An antibody Fv against translation initiation factor IF-3

The target is IF-3 from Actinomycetes, possibly a single domain of it: MEVAPKAKPPVCKIMDYGKYRYEQDQKARAARRNQQQTVVKEQKFRPKIDDHDYETKKGNVVRFLEKGSKVKVTIMFRGREQSRPELGLNMLARLADDVADVGTVQSKPKQDGRNMTMVLGPIRKGKK

The starting Fv is: VH: QVQLQESGAEVMKPGASVKISCKATGYDIELYHMEWMKQRPGGGLEYIGEIFTLAGSIYYNEKFKGKATFTADTSSNTAYMQLSSLTSEDSAVYYCARGRLRSGYWGQGTTLTVSS VL: DIELTQSPATLSVTPGDSVSLSCRASQSVSNKLHWYQQKSHEPPRLLIKYASTLASGIPSRFSGSGSGTDFTLSINSVETEDFGMYFCGQSKSDPATFGGGTKLEIK

Computed backbone of the complex, before any changes:
């Protein structure tokens, strides 16, 4: 069911608009009833996680993404691990590939001190 | 939507070098490992190595050290493999692939023929 | 390097038969064993990842089992499109390695 679908002419910004998105924002109204705040779940990993624990945590990530949540994936370094960011980057790449059917990388991995964080967003299954 | 498109077939003379490209569309090559494989006629697959640009890491199978060199250009979303000092043993089909063997995305292959 | 030995080298079957292909590793690869199909003049196509997980878009007649050193790819009721080469590959230890392949051909 579409509401006010005719409200969007080639309104000055329509053609290039597709890059992002405006509506409505604003006005906005909407924004607001707002148990619809984006839900971000967090899943923590160690850089040298064993396979069983990895699969368990990956399962959580998959479930969150399937339910429409974004997932903040945090690699927690200890001690000298902080000087080896590739350990976290490789684990995050493994996870991103493993869950590619249900999620995409929305924020690249970024290290801040003892934590490295990547954000995965859900893939919408609906039609375009 | 994810696609890996390799450069076209090459015919080279012994002693030359060749650079094979692998252009990715549908994802950012910086965020995933890109691996390379060799397949000789009638033979099985050999793993050459991999590059992971975001981590700045490159791994070469010992059999290919000094033969293969990996680079990537993130602005064009393209990975490269250079093969040096070509011999007839280098005649094969070369594949790029994403995801450390567990992904379903492979290039179409680049046939290299090295003939004297 | 971890050696993967596939058997049989060739398997001749009639469409409708069910078959099993073997891949044996020289040392444990845990579950990091993957299966590929390759038809003539095509790149390999991922069938099974992590020993038993069906890759996206692969028919359910394909299945994988095993862990450690002994792995099996099963095809229930072979279809004419299934004939071709099958490879296993491991990603547990560097360098990654592949088996020599099993040719599935029509009897």
């Amino acid at each position: 069911m579409e509401v006010a679908p005719k409200a969007k002419p080639p309104v000055c910004k329509i053609m290039d608009y597709g890059k992002y998105r405006y509506e409505q924002d604003q006005k906005a109204r909407a924004a607001r009833r707002n148990q619809q705040q984006t839900v971000v779940k967090e899943q923590k990993f160690r850089p040298k996680i064993d396979d069983h624990d990895y699969e368990t945590k990956k399962g959580n990530v998959v479930r969150f993404l399937e339910k429409g949540s974004k997932v903040k994936v945090t690699i927690m370094f200890r001690g000298r691990e902080q000087s080896r960011p590739e350990l976290g980057l490789n684990m995050l790449a493994r996870l991103a590939d493993d869950v590619a059917d249900v999620g995409t990388v929305q924020s690249k991995p970024k290290q801040d001190g003892r934590n490295m964080t990547m954000v995965l967003g859900p893939i919408r299954k609906g039609k375009k | 939507q994810v696609q890996l498109q390799e450069s076209g077939a090459e015919v080279m003379k012994p002693g030359a070098s060749v650079k094979i490209s692998c252009k990715a569309t549908g994802y950012d090559i910086e965020l995933y490992h890109m691996e390379w494989m060799k397949q000789r006629p009638g033979g099985g697959l050999e793993y050459i190595g991999e590059i992971f640009t975001l981590a700045g890491s490159i791994y070469y199978n010992e059999k290919f050290k000094g033969k293969a060199t990996f680079t990537a250009d993130t602005s064009s979303n393209t990975a490269y493999m250079q093969l040096s000092s070509l011999t007839s043993e280098d005649s094969a089909v070369y594949y790029c692939a994403r995801g450390r063997l567990r992904s379903g995305y492979w290039g179409q292959g680049t046939t290299l023929t090295v003939s004297s | 390097d971890i050696e993967l030995t596939q058997s049989p080298a060739t398997l001749s079957v009639t469409p409708g038969d069910s078959v099993s292909l073997s891949c044996r590793a020289s040392q444990s690869v845990s579950n990091k064993l993957h299966w590929y199909q390759q038809k003539s003049h095509e790149p390999p196509r991922l069938l099974i990842k992590y020993a038993s997980t069906l890759a996206s878009g692969i028919p359910s007649r394909f299945s994988g089992s095993g862990s450690g050193t002994d792995f099996t790819l099963s095809i229930n009721s072979v279809e004419t499109e299934d004939f071709g080469m099958y490879f296993c590959g491991q990603s547990k230890s560097d360098p990654a390695t592949f088996g020599g392949g099993t040719k599935l051909e029509i009897k």

The site is largely helical. One stretch runs from Glu86 to Asp98, with nonpolar Leu89, Ala93 and Ala96 among polar and charged neighbours. Asp51 lies on another helix, Val105 on a strand, and Lys108 and Pro109 in a loop. Binder residues are marked VH or VL and numbered sequentially along each chain; unmarked residues are the target's.

All structures and binding outcomes here are computed estimates, and none has been measured. Each round alters the best design so far, called the incumbent.

Round 1 tries VH Glu30→Met, which ranks level with the incumbent and is not kept. The glutamate, in CDR-H1, forms a salt bridge with Lys108, whereas methionine finds no steady partner. The bridge seems dispensable, perhaps because VH Asp28 also pairs with that lysine.

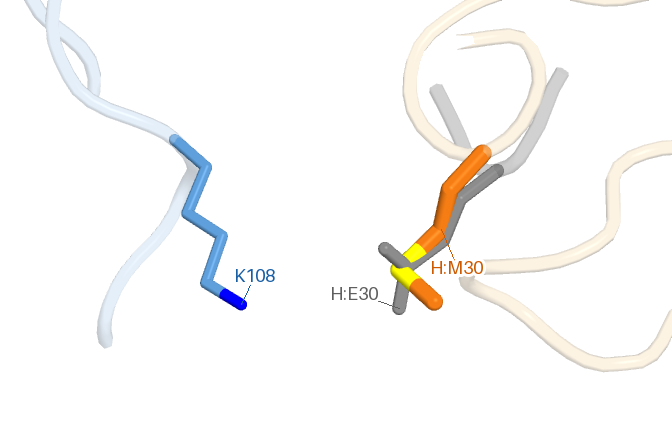
VH Glu30→Met near Lys108, with the old side chain gray, the new one orange and target residues blue. Dashes in these pictures mark polar contacts in a single prediction; the text goes by what most predictions agree on, which may be fewer bonds.

In round 2, VH His33→Arg leaves predicted binding about the same. The histidine only grazes Asn90 and Ala93, while arginine packs on Ala93 and pairs with Asp97. Contacts shift elsewhere too: VL Lys49 gains a salt bridge to Asp101, and VH Asp28 loses its bridge to Lys108. Gains and losses may cancel, and histidine stays.

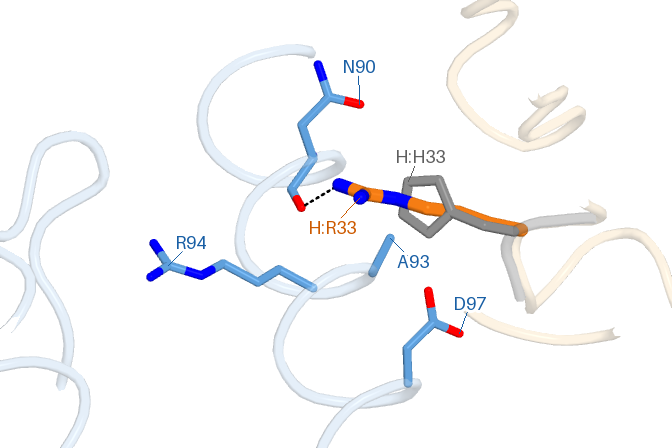
VH His33→Arg with Asn90, Ala93, Arg94 and Asp97, the old binder overlaid on the new pose.

Round 3 combines VH Tyr32→Lys/Phe52→Met/Gly99→Ala and scores below the incumbent. Lysine still lies against Ala96 and Asp97, and alanine adds packing on Asp97. In CDR-H2, however, methionine keeps only Ala93 from a patch that phenylalanine covers along with Leu89 and Asn90. Lost aromatic packing is a plausible cause, though no single change can be blamed.

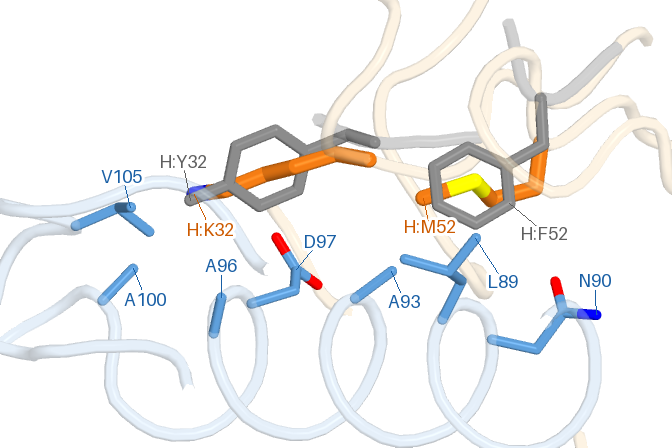
VH Tyr32→Lys/Phe52→Met beside Leu89, Asn90, Ala93, Ala96 and Asp97.

VH Arg102→Asp, in round 4, is predicted to be severely damaging. This CDR-H3 arginine bridges to both Asp97 and Asp98. Aspartate puts a negative charge beside the same carboxylates, presumably turning attraction into repulsion.

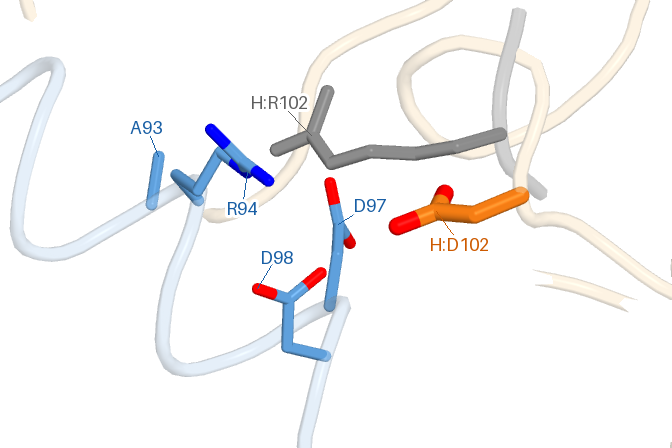
VH Arg102→Asp facing Arg94, Asp97 and Asp98.

Round 5 makes VL Tyr50→Leu, which is predicted to be tolerated but brings no gain. The CDR-L2 tyrosine rests on Asp98; leucine gives that up and merely brushes Glu55 and Lys58. In this pose the ring's packing appears to contribute little. Tyrosine remains.

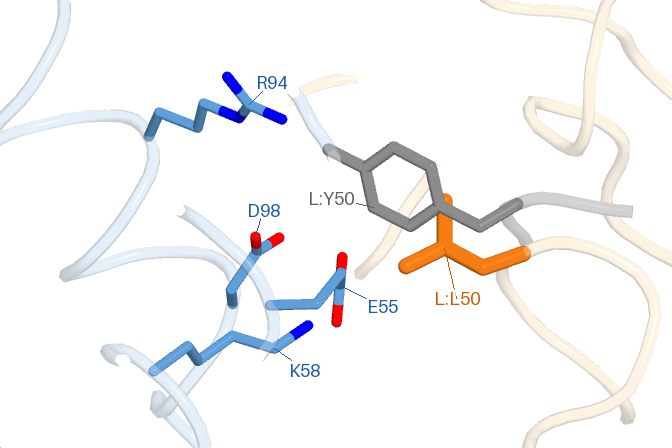
VL Tyr50→Leu among Glu55, Lys58, Arg94 and Asp98.

With VH Tyr32→Trp, the round 6 design ranks worse. Tryptophan keeps the packing on Ala96 and Asp97 and extends it to Ala100, so the contacts alone do not explain the decline. The larger ring may simply fit less comfortably.

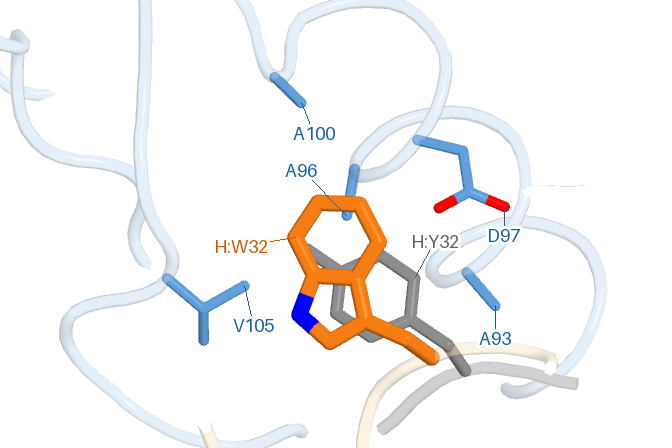
VH Tyr32→Trp against Ala96, Asp97 and Ala100.

Round 7, VH Arg98→Ser, gives a design less likely to bind, by the model. The CDR-H3 arginine forms a salt bridge with Asp97, and the short, neutral serine makes no lasting target contact. Asp97 appears to reward positive charge from this position as well as from VH Arg102.

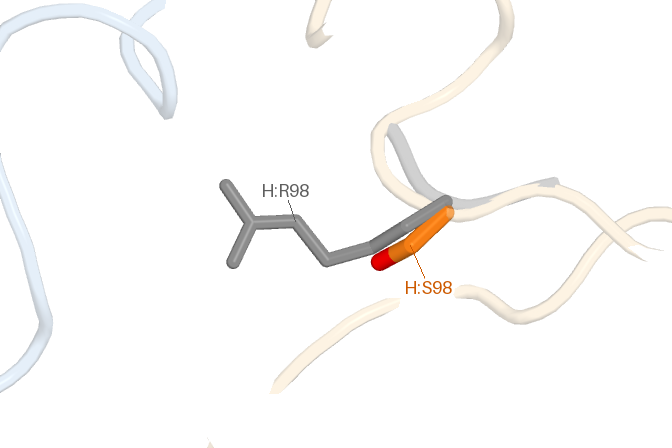
VH Arg98→Ser, with the old binder overlaid on the new pose and no target residue near enough to draw.

Round 8 brings VL Lys49→Phe, and the ranking is essentially unmoved. This framework lysine hardly reaches Asp98, and phenylalanine only skims Asp98 and Asp101. Neither engages the target firmly, and the incumbent stands.

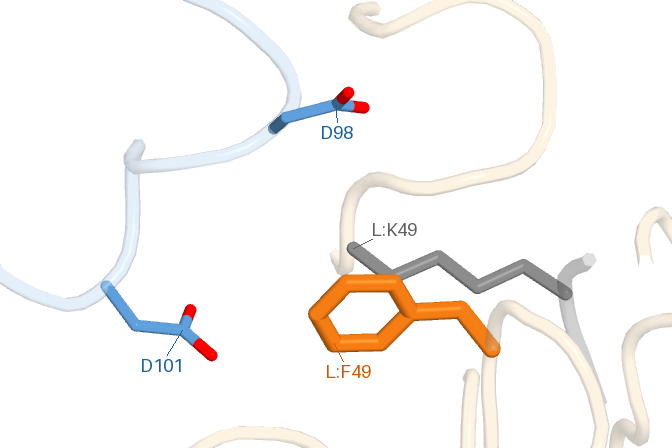
VL Lys49→Phe near Asp98 and Asp101.

In round 9, VH Ser103→Thr scores above the incumbent and replaces it. Serine, in CDR-H3, makes only glancing contact with Asp97, whereas threonine packs against it. The added methyl group probably fills a small gap while preserving the hydroxyl.

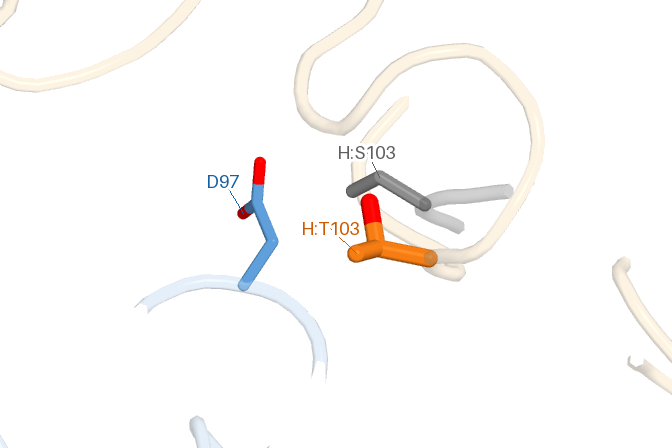
VH Ser103→Thr beside Asp97.

Round 10 tests VH Leu31→Asn, which is predicted to bind worse. Leucine packs on Val105 and Lys108, but asparagine retains only Val105. Despite some gains elsewhere, the VH Asp28 bridge to Lys108 disappears, as does a hydrogen bond that VH His33 makes to Asn90 in the incumbent. A nonpolar side chain likely suits the valine and the lysine's hydrocarbon stem better than an amide does.

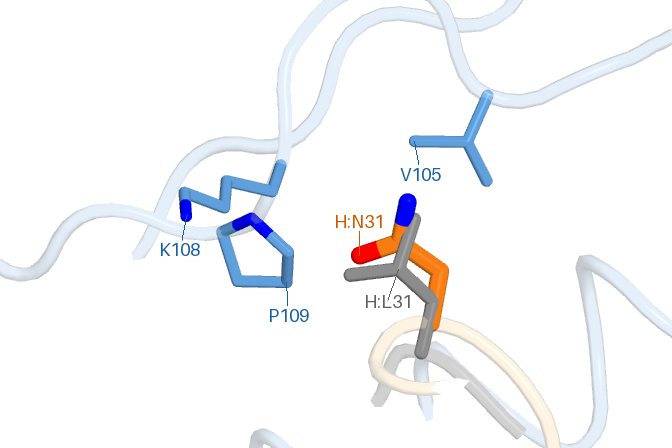
VH Leu31→Asn with Val105, Lys108 and Pro109.

VH His33→Thr follows in round 11 and ranks far worse. Histidine now packs on Asn90 as well as hydrogen-bonding to it, while threonine scarcely reaches Ala93. Since arginine was tolerated here, the position seems to need a polar side chain long enough to reach the helix.

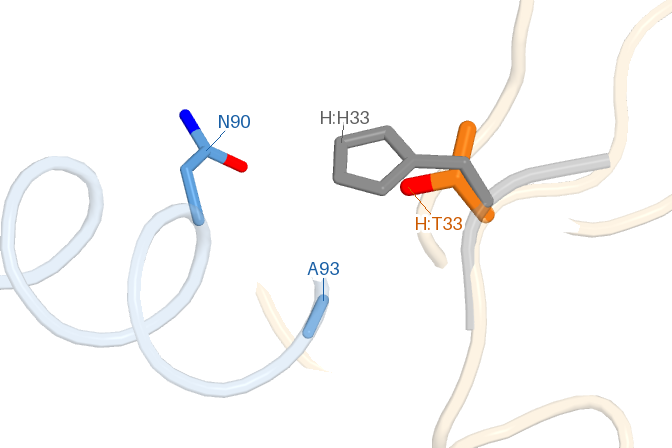
VH His33→Thr opposite Asn90 and Ala93.

For round 12 the change is VL Lys32→His, which is predicted to be advantageous and is carried forward. The CDR-L1 lysine pairs with Asp51 but also sits near the like charge of Arg94. Histidine, usually neutral, hydrogen-bonds to Asp51 without that conflict. VL Ser30 gains a hydrogen bond to Asp51 too, and VH Arg102 now packs on Arg94, although their charges are alike. Trading a salt bridge for a hydrogen bond can apparently pay when it relieves a nearby repulsion.

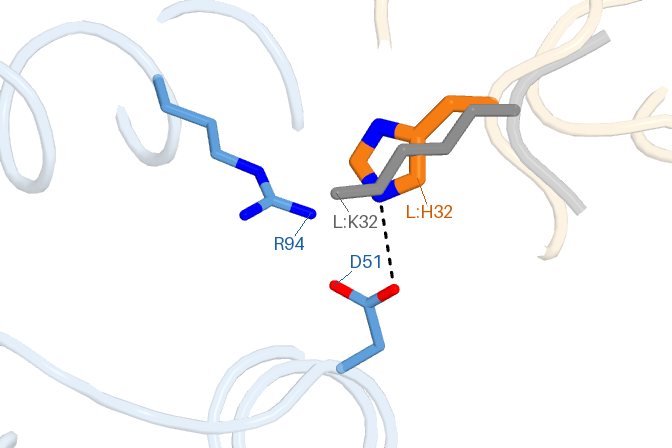
VL Lys32→His with Asp51 and Arg94.

Round 13 joins VH Tyr32→Phe/VL Lys92→Arg/VL Ala96→Leu; the result ranks better and becomes the incumbent. Phenylalanine packs on Ala96 and Asp97 as tyrosine did. In CDR-L3, arginine preserves the lysine's salt bridge with Asp51, and neither alanine nor leucine holds a target contact. The unchanged contacts do not account for the gain, and the credit belongs to the set as a whole.

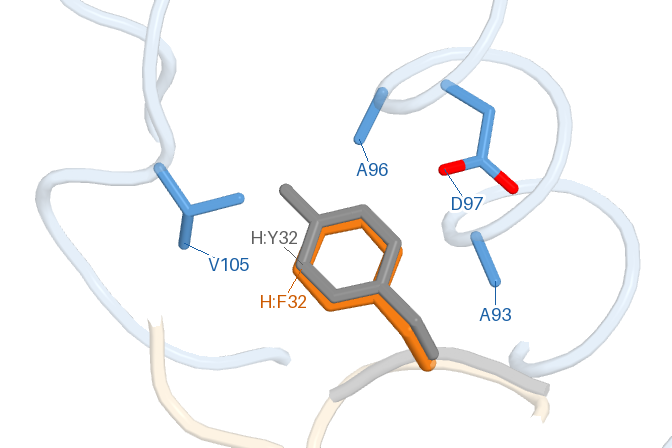
VH Tyr32→Phe beside Ala93, Ala96, Asp97 and Val105.

In round 14, VL Tyr50→Trp scores far below the incumbent. By now the tyrosine hydrogen-bonds to Arg94 and Asp98 besides packing on Asp98. Tryptophan only packs on Arg94, so lost hydrogen bonds and added bulk are both plausible causes. The smaller leucine was tolerated earlier, in a design where tyrosine had no such bonds to lose.

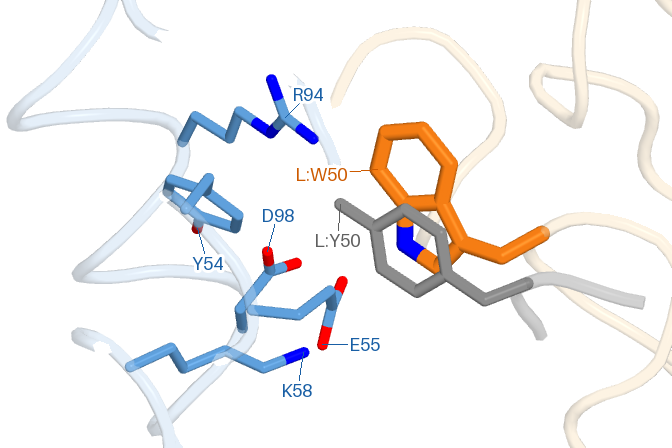
VL Tyr50→Trp amid Tyr54, Glu55, Lys58, Arg94 and Asp98.

Round 15 introduces VH Arg102→Tyr, making the design much less likely to bind, by the model. Tyrosine packs on Arg94 and Asp97 and removes a like-charge pairing with Arg94. It also forfeits the salt bridges to Asp97 and Asp98, and VL Tyr50 loses its hold on Asp98. Together with the aspartate variant, this suggests that positive charge here is worth more than packing.

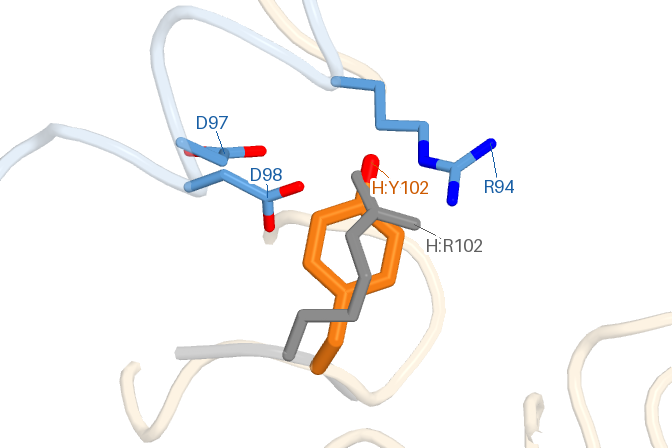
VH Arg102→Tyr facing Arg94, Asp97 and Asp98.

Round 16 applies VH His33→Arg/VL Ser30→Asn/VL His32→Asn and is predicted to bind worse. The arginine keeps the hydrogen bond to Asn90 but not the packing. VL Asn30 still bonds to Asp51, while VL Asn32 is left in only faint contact with Asp51 and Arg94. VH Arg102 also loses its bridge to Asp97. Any of these losses could contribute, and the changes are dropped.

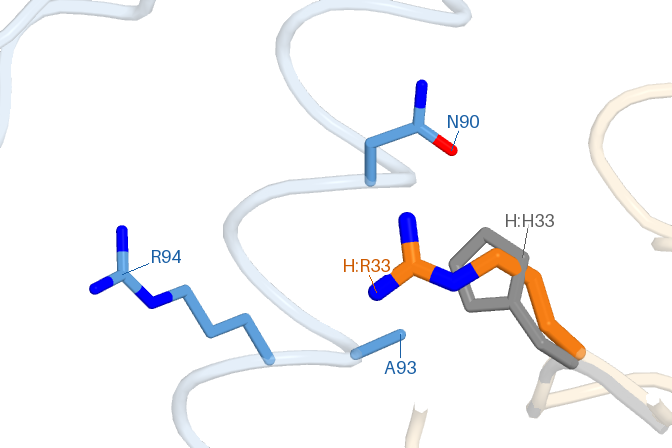
VH His33→Arg with Asn90, Ala93 and Arg94.

The best design is therefore that of round 13, carrying VH Tyr32→Phe/Ser103→Thr and VL Lys32→His/Lys92→Arg/Ala96→Leu. It ranks far better than the start, and its interface is predicted with confidence.

Its sequence is: VH: QVQLQESGAEVMKPGASVKISCKATGYDIELFHMEWMKQRPGGGLEYIGEIFTLAGSIYYNEKFKGKATFTADTSSNTAYMQLSSLTSEDSAVYYCARGRLRTGYWGQGTTLTVSS VL: DIELTQSPATLSVTPGDSVSLSCRASQSVSNHLHWYQQKSHEPPRLLIKYASTLASGIPSRFSGSGSGTDFTLSINSVETEDFGMYFCGQSRSDPLTFGGGTKLEIK

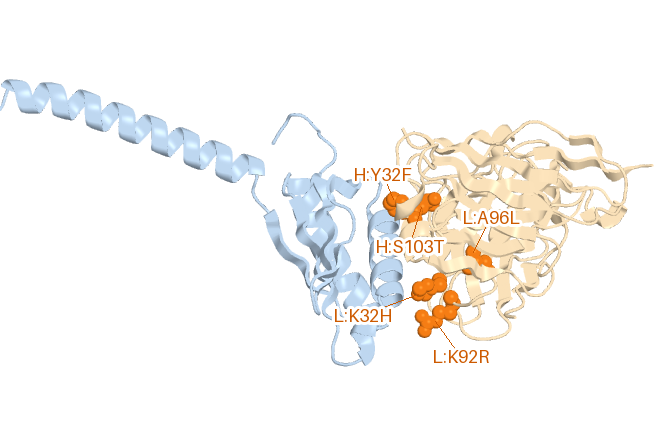
The final complex, target pale blue and binder pale orange, with side chains that differ from the start as orange spheres.

The predictions favor a binder that meets Asp97 and Asp98 with positive charge, from arginines at VH 98 and especially VH 102, with threonine at VH 103 packing alongside. They favor hydrogen bonding from histidine at VH 33 to Asn90, and from tyrosine at VL 50 to Arg94 and Asp98. Asp51 is best served, among the designs tried, by histidine at VL 32, accompanied by VL Ser30 and VL Arg92. Nonpolar contact comes from leucine at VH 31 on Val105 and Lys108, and from aromatic rings at VH 32 on Ala96 and VH 52 on Leu89 and Ala93, though the evidence for those rings comes from combined changes.

The model disfavors losing either CDR-H3 arginine, a short side chain at VH 33, asparagine at VH 31, lysine at VL 32 beside Arg94, and tryptophan at VH 32 or VL 50. VH 30 and VL 49 appear more forgiving.